# Swapping side chains on a minibinder for RsfS

The target was the ribosomal silencing factor RsfS from Sulfobacillus sp. hq2.

Target sequence: MISREKFHIVREECVIPESSREWAALAAHVAEEKKGEHVVVLDMREVTLVADYFVIVSGHTTIQVAALAEHIEDAMKAAGVSLLHKVGGDKSHWILLDYGAVVVHIFTEEERRYYDLERLWGDADIVTFS

Starting binder: QARAREAYRRLLLALAELMPLARQADPRTFRRMERKMNEIMIRFMQLLEAAGGDEEAFEEAIEAAKEAVEELKEELEEAIEEAEERRRRRR

This is the structural model for those sequences.
Amino acid sequence: MISREKFHIVREECVIPESSREWAALAAHVAEEKKGEHVVVLDMREVTLVADYFVIVSGHTTIQVAALAEHIEDAMKAAGVSLLHKVGGDKSHWILLDYGAVVVHIFTEEERRYYDLERLWGDADIVTFS
Amino acid sequence: QARAREAYRRLLLALAELMPLARQADPRTFRRMERKMNEIMIRFMQLLEAAGGDEEAFEEAIEAAKEAVEELKEELEEAIEEAEERRRRRR
Repeated sequence: MISREKFHIVREECVIPESSREWAALAAHVAEEKKGEHVVVLDMREVTLVADYFVIVSGHTTIQVAALAEHIEDAMKAAGVSLLHKVGGDKSHWILLDYGAVVVHIFTEEERRYYDLERLWGDADIVTFS
Repeated sequence: QARAREAYRRLLLALAELMPLARQADPRTFRRMERKMNEIMIRFMQLLEAAGGDEEAFEEAIEAAKEAVEELKEELEEAIEEAEERRRRRR
């Protein structure tokens, strides 16, 4: 039995994730744990120069969008991954968290459908984590 | 690759600096500005992809993003000024 779905987050003395994929996995896991909807990870490495992965999640309201952002920020900080830039905040229908190699997009469902980033970068592979 | 990520980070910083000003606008204007910021970011990423390592196309993408941010800032400042003028005329 090898289905150990748990992420192996390196949190000991050396909390430096070895890859941007591990950063994306952490953000996606937290988004799902905190009841974010339609959590998707896109492999952007062959699609764009600006990031390795996009993590996309929906909230029902701007309040949930802000809460999801806060939970992801807390978890990434605890893992030693620094936030470089944040766009949006309270009352935003879209919050972006830039971790460099990983960019997290948090939308209200309506705003997400408006931009449809998954279709926009349809050449990107969808990454799934159990 | 490092240059594209640096240009992208500078764009994000410029947008983040506009966010406090956008929050001073009425809710409808704020949502419109929020959408324009997202569109600028998306368009910039598309132009970087299309440049494919072409230096001139890369610089054109940067200039287009800078111009779009400046236009957005001007539009936002005008919207706020108009709201203040309306307030002053109301007696």

Every structure and binding outcome here is a computed prediction, and none has been checked by experiment.

1. M45Q greatly weakened predicted binding. The methionine, on the binder's second helix, had rested against the target's V50, F54 and W121, and with glutamine there the complex could no longer be modelled reliably. Glutamine is similar in length but ends in a polar amide, which probably found little to replace its hydrogen bonds to water in this greasy patch.

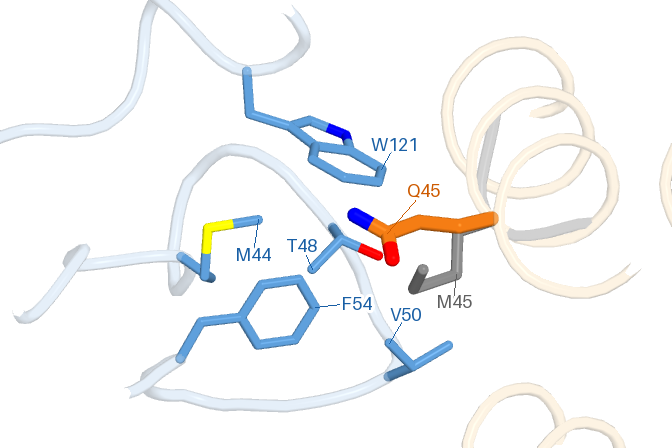
M45Q overlaid on the earlier design's pose near the target's V50, F54 and W121, with the old side chain gray, the new one orange and target residues blue. Dashes in these pictures mark polar contacts in a single prediction; the text goes by what most predictions agree on, which may be fewer bonds.

2. Swapped into the starting design, R5W sharply impaired modelled binding. This arginine on the first helix had lain along the target's V50 and A51, hydrogen-bonded to the backbone of L49 and formed a salt bridge with D52. The mutant had no dependable placement. A rigid, uncharged tryptophan cannot make that salt bridge, and it may also have fitted the loop poorly.

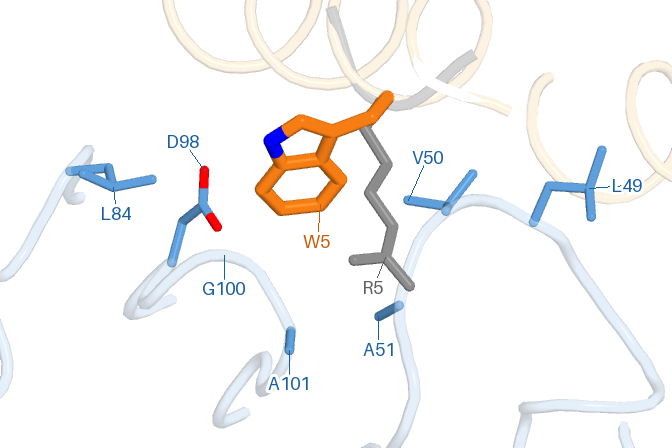
R5W beside the target's L49, V50 and A51.

3. The L12A mutant was predicted to be less able to bind. From the first helix, the leucine had reached H85, L96 and D98 on the target's strands. Alanine probably left a gap against that surface, and how the mutant sat on the target was uncertain.

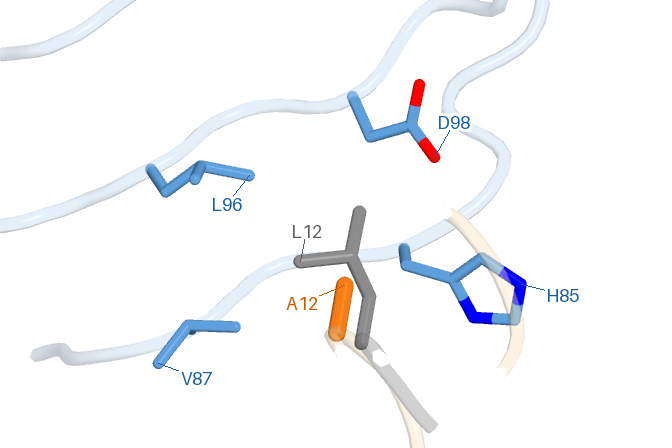
L12A with the target's H85, V87, L96 and D98.

4. Predicted affinity fell with F30V. The second-helix phenylalanine had only grazed the target's K91 and S92, and valine made no lasting contact. The binder's R31 and E34 lost hydrogen bonds to the target's H93, while E34 gained one to S92 and the binder's M37 met the target's W94. The ring may have mattered mainly for positioning its neighbors.

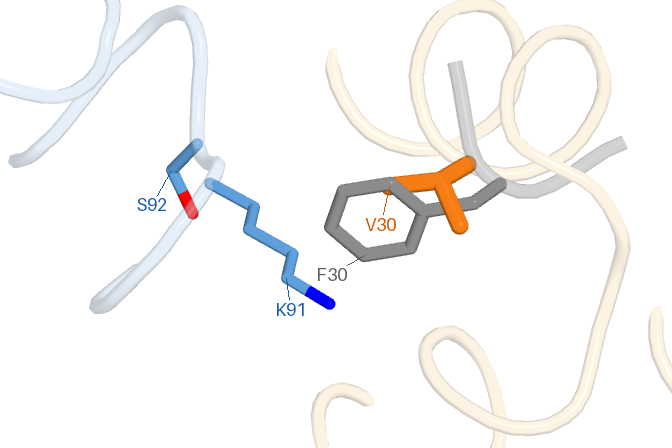
F30V near the target's K91 and S92.

5. M45I strengthened predicted binding and became the best design so far. Isoleucine touched the same target residues as methionine, V50, F54 and W121, so the contacts alone did not explain the gain. Unlike glutamine, it kept the site nonpolar, and being less flexible than methionine it may have had less freedom to lose on binding.

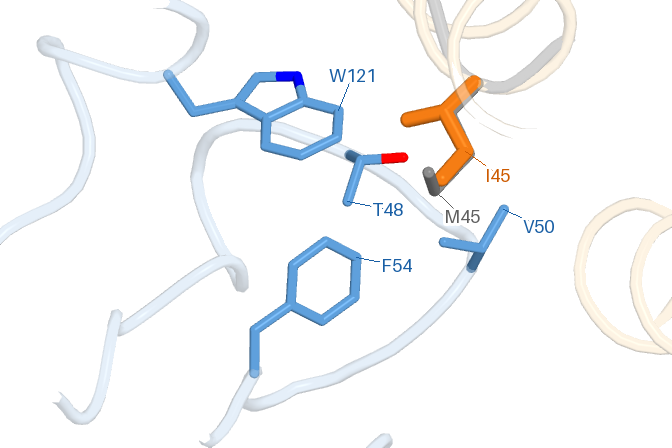
M45I among the target's T48, V50, F54 and W121.

6. Added to the best design so far, E49D gave modelled binding a large boost and was kept. The second-helix glutamate had merely brushed the target's V47 and W121. Aspartate settled against the target's T48, hydrogen-bonding to it and to the backbone of the target's L49. With the same charge on a chain one carbon shorter, it apparently held its carboxylate at a better distance for this loop.

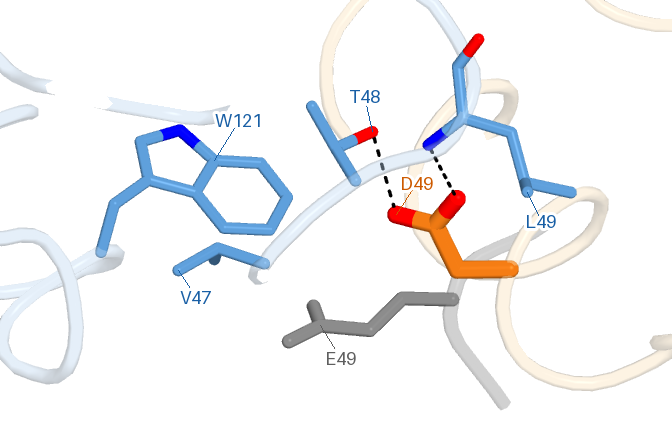
Binder swap E49D beside the target's V47, T48, L49 and W121.

7. E34Y was expected to leave the binder far less able to bind, and no trustworthy complex emerged. This second-helix glutamate had nestled against the target's S92 and H93, hydrogen-bonding to the H93 side chain and the backbones of H93 and W94. A carboxylate can accept several hydrogen bonds in a small space, an arrangement that a bulky tyrosine probably could not reproduce.

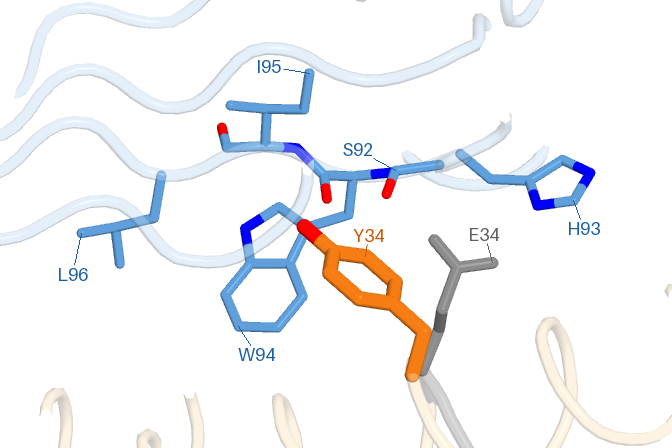
E34Y overlaid on the earlier design's pose, with the target's S92, H93 and W94.

8. With R9Y/F30L, predicted affinity dropped steeply. The binder's R9, on the first helix, had leaned on the target's L84 and H85, and its F30 on S92. The mutant could not be placed with any certainty. It had lost both a flexible, positive side chain and the ring whose replacement had hurt in mutant 4, but either swap, or both, could have been responsible.

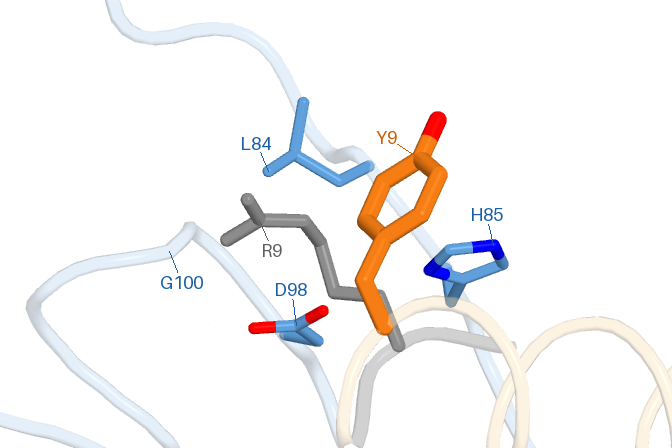
R9Y near the target's L84, H85, D98 and G100.

9. I45V weakened predicted binding. Valine still touched the target's V50 and W121, as isoleucine did in the best design so far, and the binder's R31 even gained a hydrogen bond to the target's H93. The contacts gave no clear reason for the loss. Valine is one carbon smaller, so it may simply have filled the hydrophobic patch less snugly.

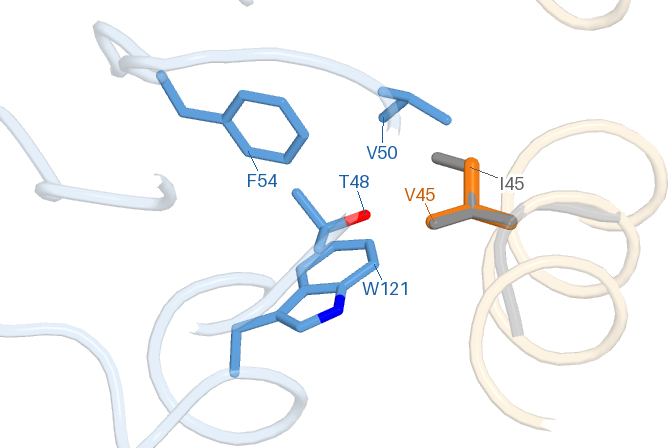
I45V among the target's T48, V50, F54 and W121.

10. The double swap Y8F/R31H improved modelled binding, and both changes were carried forward. On the first helix, phenylalanine kept tyrosine's contact with the target's V50 while shedding the hydroxyl. On the second, histidine stayed against the target's H93 and traded arginine's salt bridges with E110 and E111 for close contact and a hydrogen bond with E111. Neither swap was tried alone, so the gain could not be assigned to one.

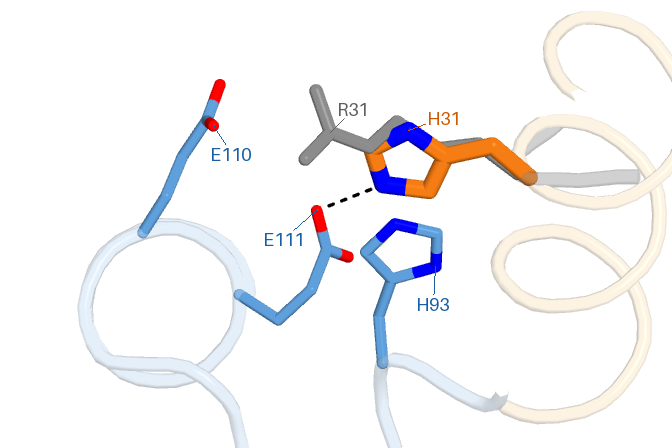
R31H with the target's H93, E110 and E111.

11. The N38F mutant was predicted to bind better and became the best design so far. On the second helix, asparagine had touched the target's W94 and Y115, and phenylalanine also reached F107 and L120. A nonpolar ring likely suited this largely aromatic cluster better than a small amide. Elsewhere, the binder's R9 gained a salt bridge with the target's D98, while R35 lost its salt bridge to E110 and its backbone hydrogen bond to Y115. The binder's I42 also lost touch with the target's L117.

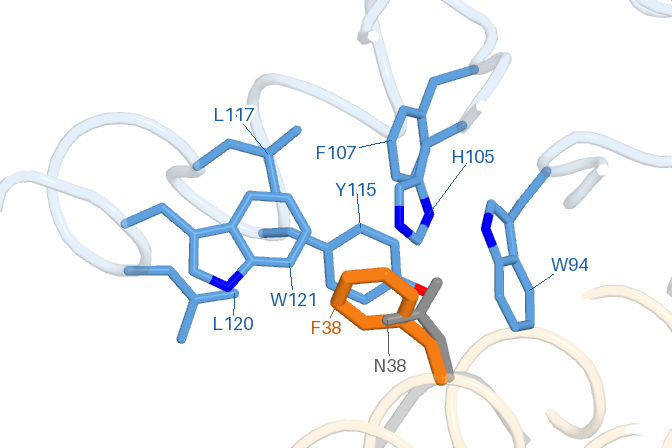
N38F among the target's W94, F107, Y115 and L120.

12. Predicted affinity was much lower with E34R, and the binder's position became uncertain. Arginine donates hydrogen bonds where the glutamate could accept them from the target's H93 and W94 backbone, and it is longer and oppositely charged. Together with the tyrosine result, this suggested that the site needed a compact acceptor.

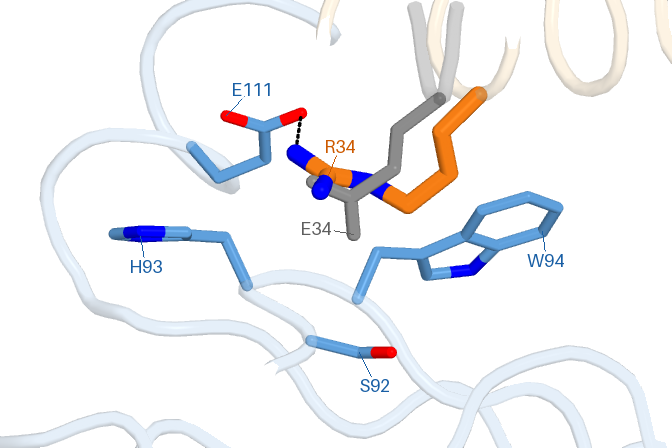
E34R beside the target's S92, H93, W94 and E111.

13. A16G/Q24E left predicted binding about the same and was not kept. Both positions lay on the first helix. Glycine skimmed the target's K86 and V87 just as alanine had, and neither residue at position 24 made a lasting contact. The binder's F30 newly touched the target's K91, but the swapped positions themselves seemed too peripheral to matter much.

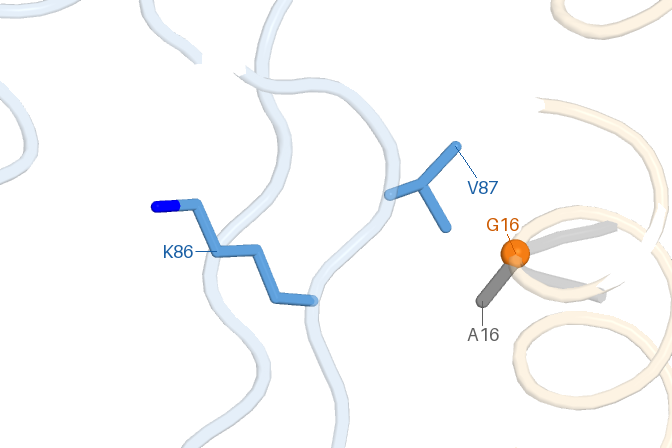
A16G near the target's K86 and V87.

14. Swapping in M19L did not appreciably alter modelled binding, so methionine stayed. Either first-helix side chain lay against the target's V87 and G88, suggesting that similarly sized nonpolar residues served equally well. The binder's R23 gained a hydrogen bond to the backbone of the target's D90, while its L15 lost contact with V87.

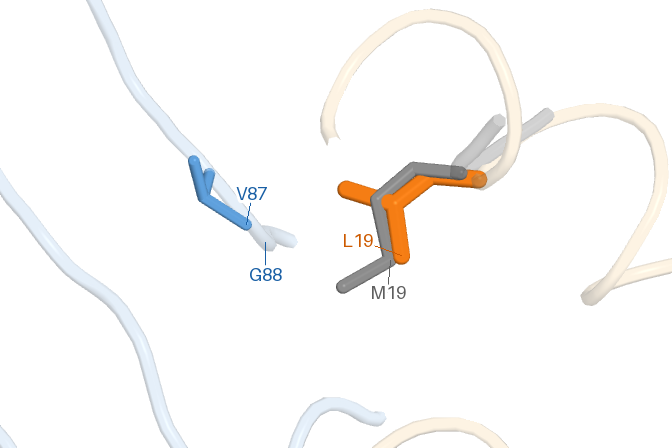
M19L beside the target's V87 and G88.

15. The L13M mutant was expected to bind about as well as the best design so far, which stayed unchanged. Leucine and methionine both met the target's H85 from the first helix. This contact appeared not to depend on the exact shape of the side chain.

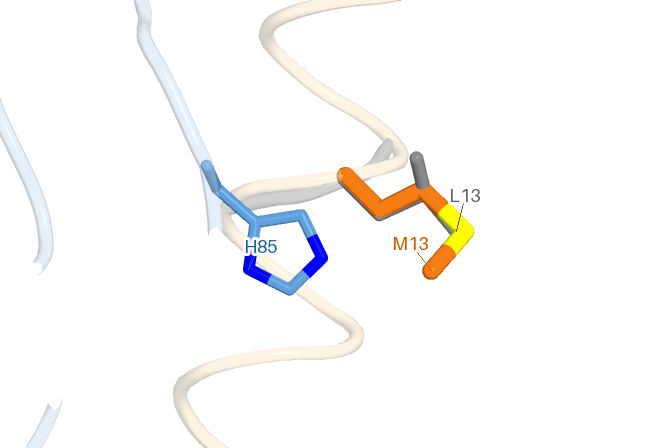
L13M next to the target's H85.

16. Predicted affinity fell sharply with E34R/E39Q, and the modelled complex was unreliable. The binder's E34 had held the hydrogen bonds to the target's H93 and W94, whereas E39, further along the second helix, had only brushed Y114. E34R alone had already caused a large loss, so it could account for this one. E39Q did not rescue it, and its own effect remained unknown.

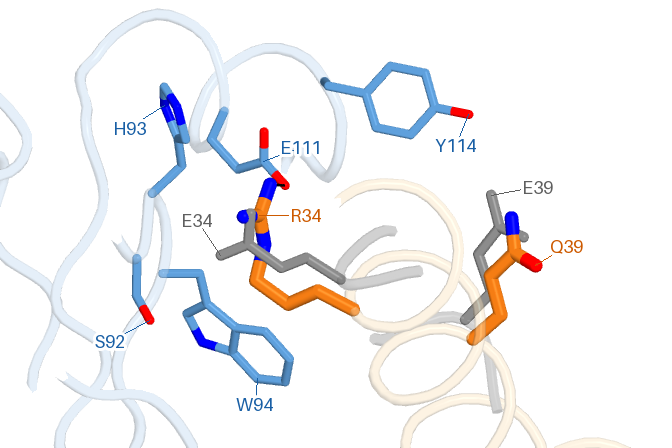
E34R/E39Q with the target's S92, H93, W94 and Y114.

17. L13T/E39R roughly preserved predicted binding and was not adopted. Threonine replaced leucine's nonpolar contact with the target's H85 with a hydrogen bond. Arginine hydrogen-bonded to the target's Y114, which glutamate had scarcely reached. Meanwhile, the binder's R9 lost its salt bridge with the target's D98. The new hydrogen bonds brought no net benefit, perhaps because the losses offset them.

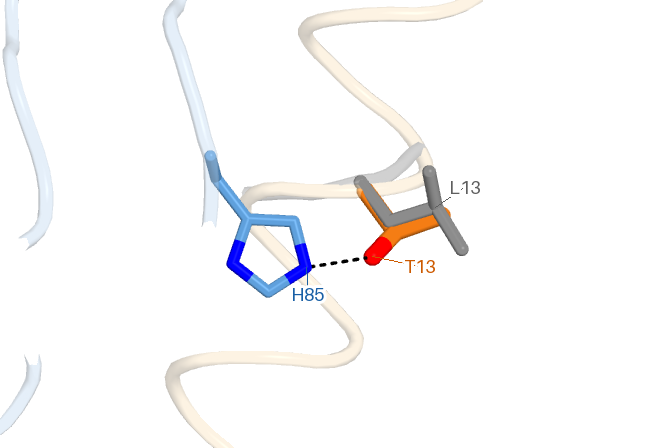
L13T next to the target's H85.

The best design overall was mutant 11, carrying Y8F/R31H/N38F/M45I/E49D. Its predicted binding was far better than the starting design's, and its interface was modelled with confidence.

Final binder: QARAREAFRRLLLALAELMPLARQADPRTFHRMERKMFEIMIRFIQLLDAAGGDEEAFEEAIEAAKEAVEELKEELEEAIEEAEERRRRRR

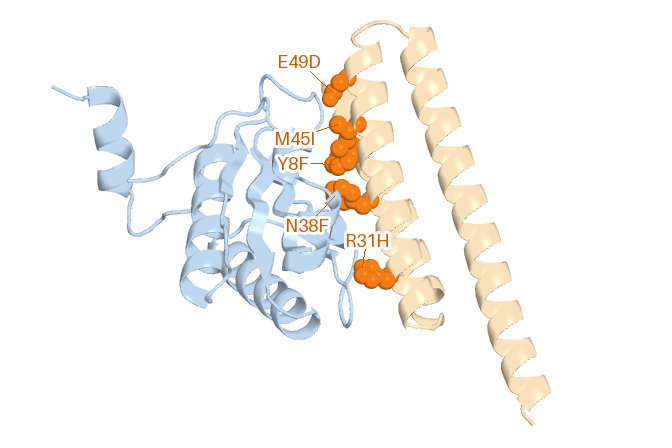
The final complex, with the target pale blue, the binder pale orange and the side chains that differ from the start as orange spheres.

For this target, the predictions favored a hydrophobic center on the binder's second helix. That meant phenylalanine at 38 against the target's W94, F107, Y115 and L120, and isoleucine at 45 against V50, with the untested M41 and I42 between them. On the first helix, leucine at 12 supplied nonpolar bulk against the target's strands.

Around that center, they favored well-matched polar side chains: arginine at binder position 5 for the target's L49 backbone and D52, glutamate at 34 for H93 and W94, and aspartate at 49 for T48 and the L49 backbone. The binder's F8 and H31 were supported only as a pair. Its F30 was worth keeping despite a light contact, and R9 was best left in place, though never changed alone. Binder positions 13, 16, 19, 24 and 39 tolerated some substitution, mostly in paired swaps, with no predicted gain.

The predictions argued against shrinking the binder's side chains at 12, 30 or 45, making 45 polar, putting tryptophan at 5 and, as every attempt showed, giving up the glutamate at 34.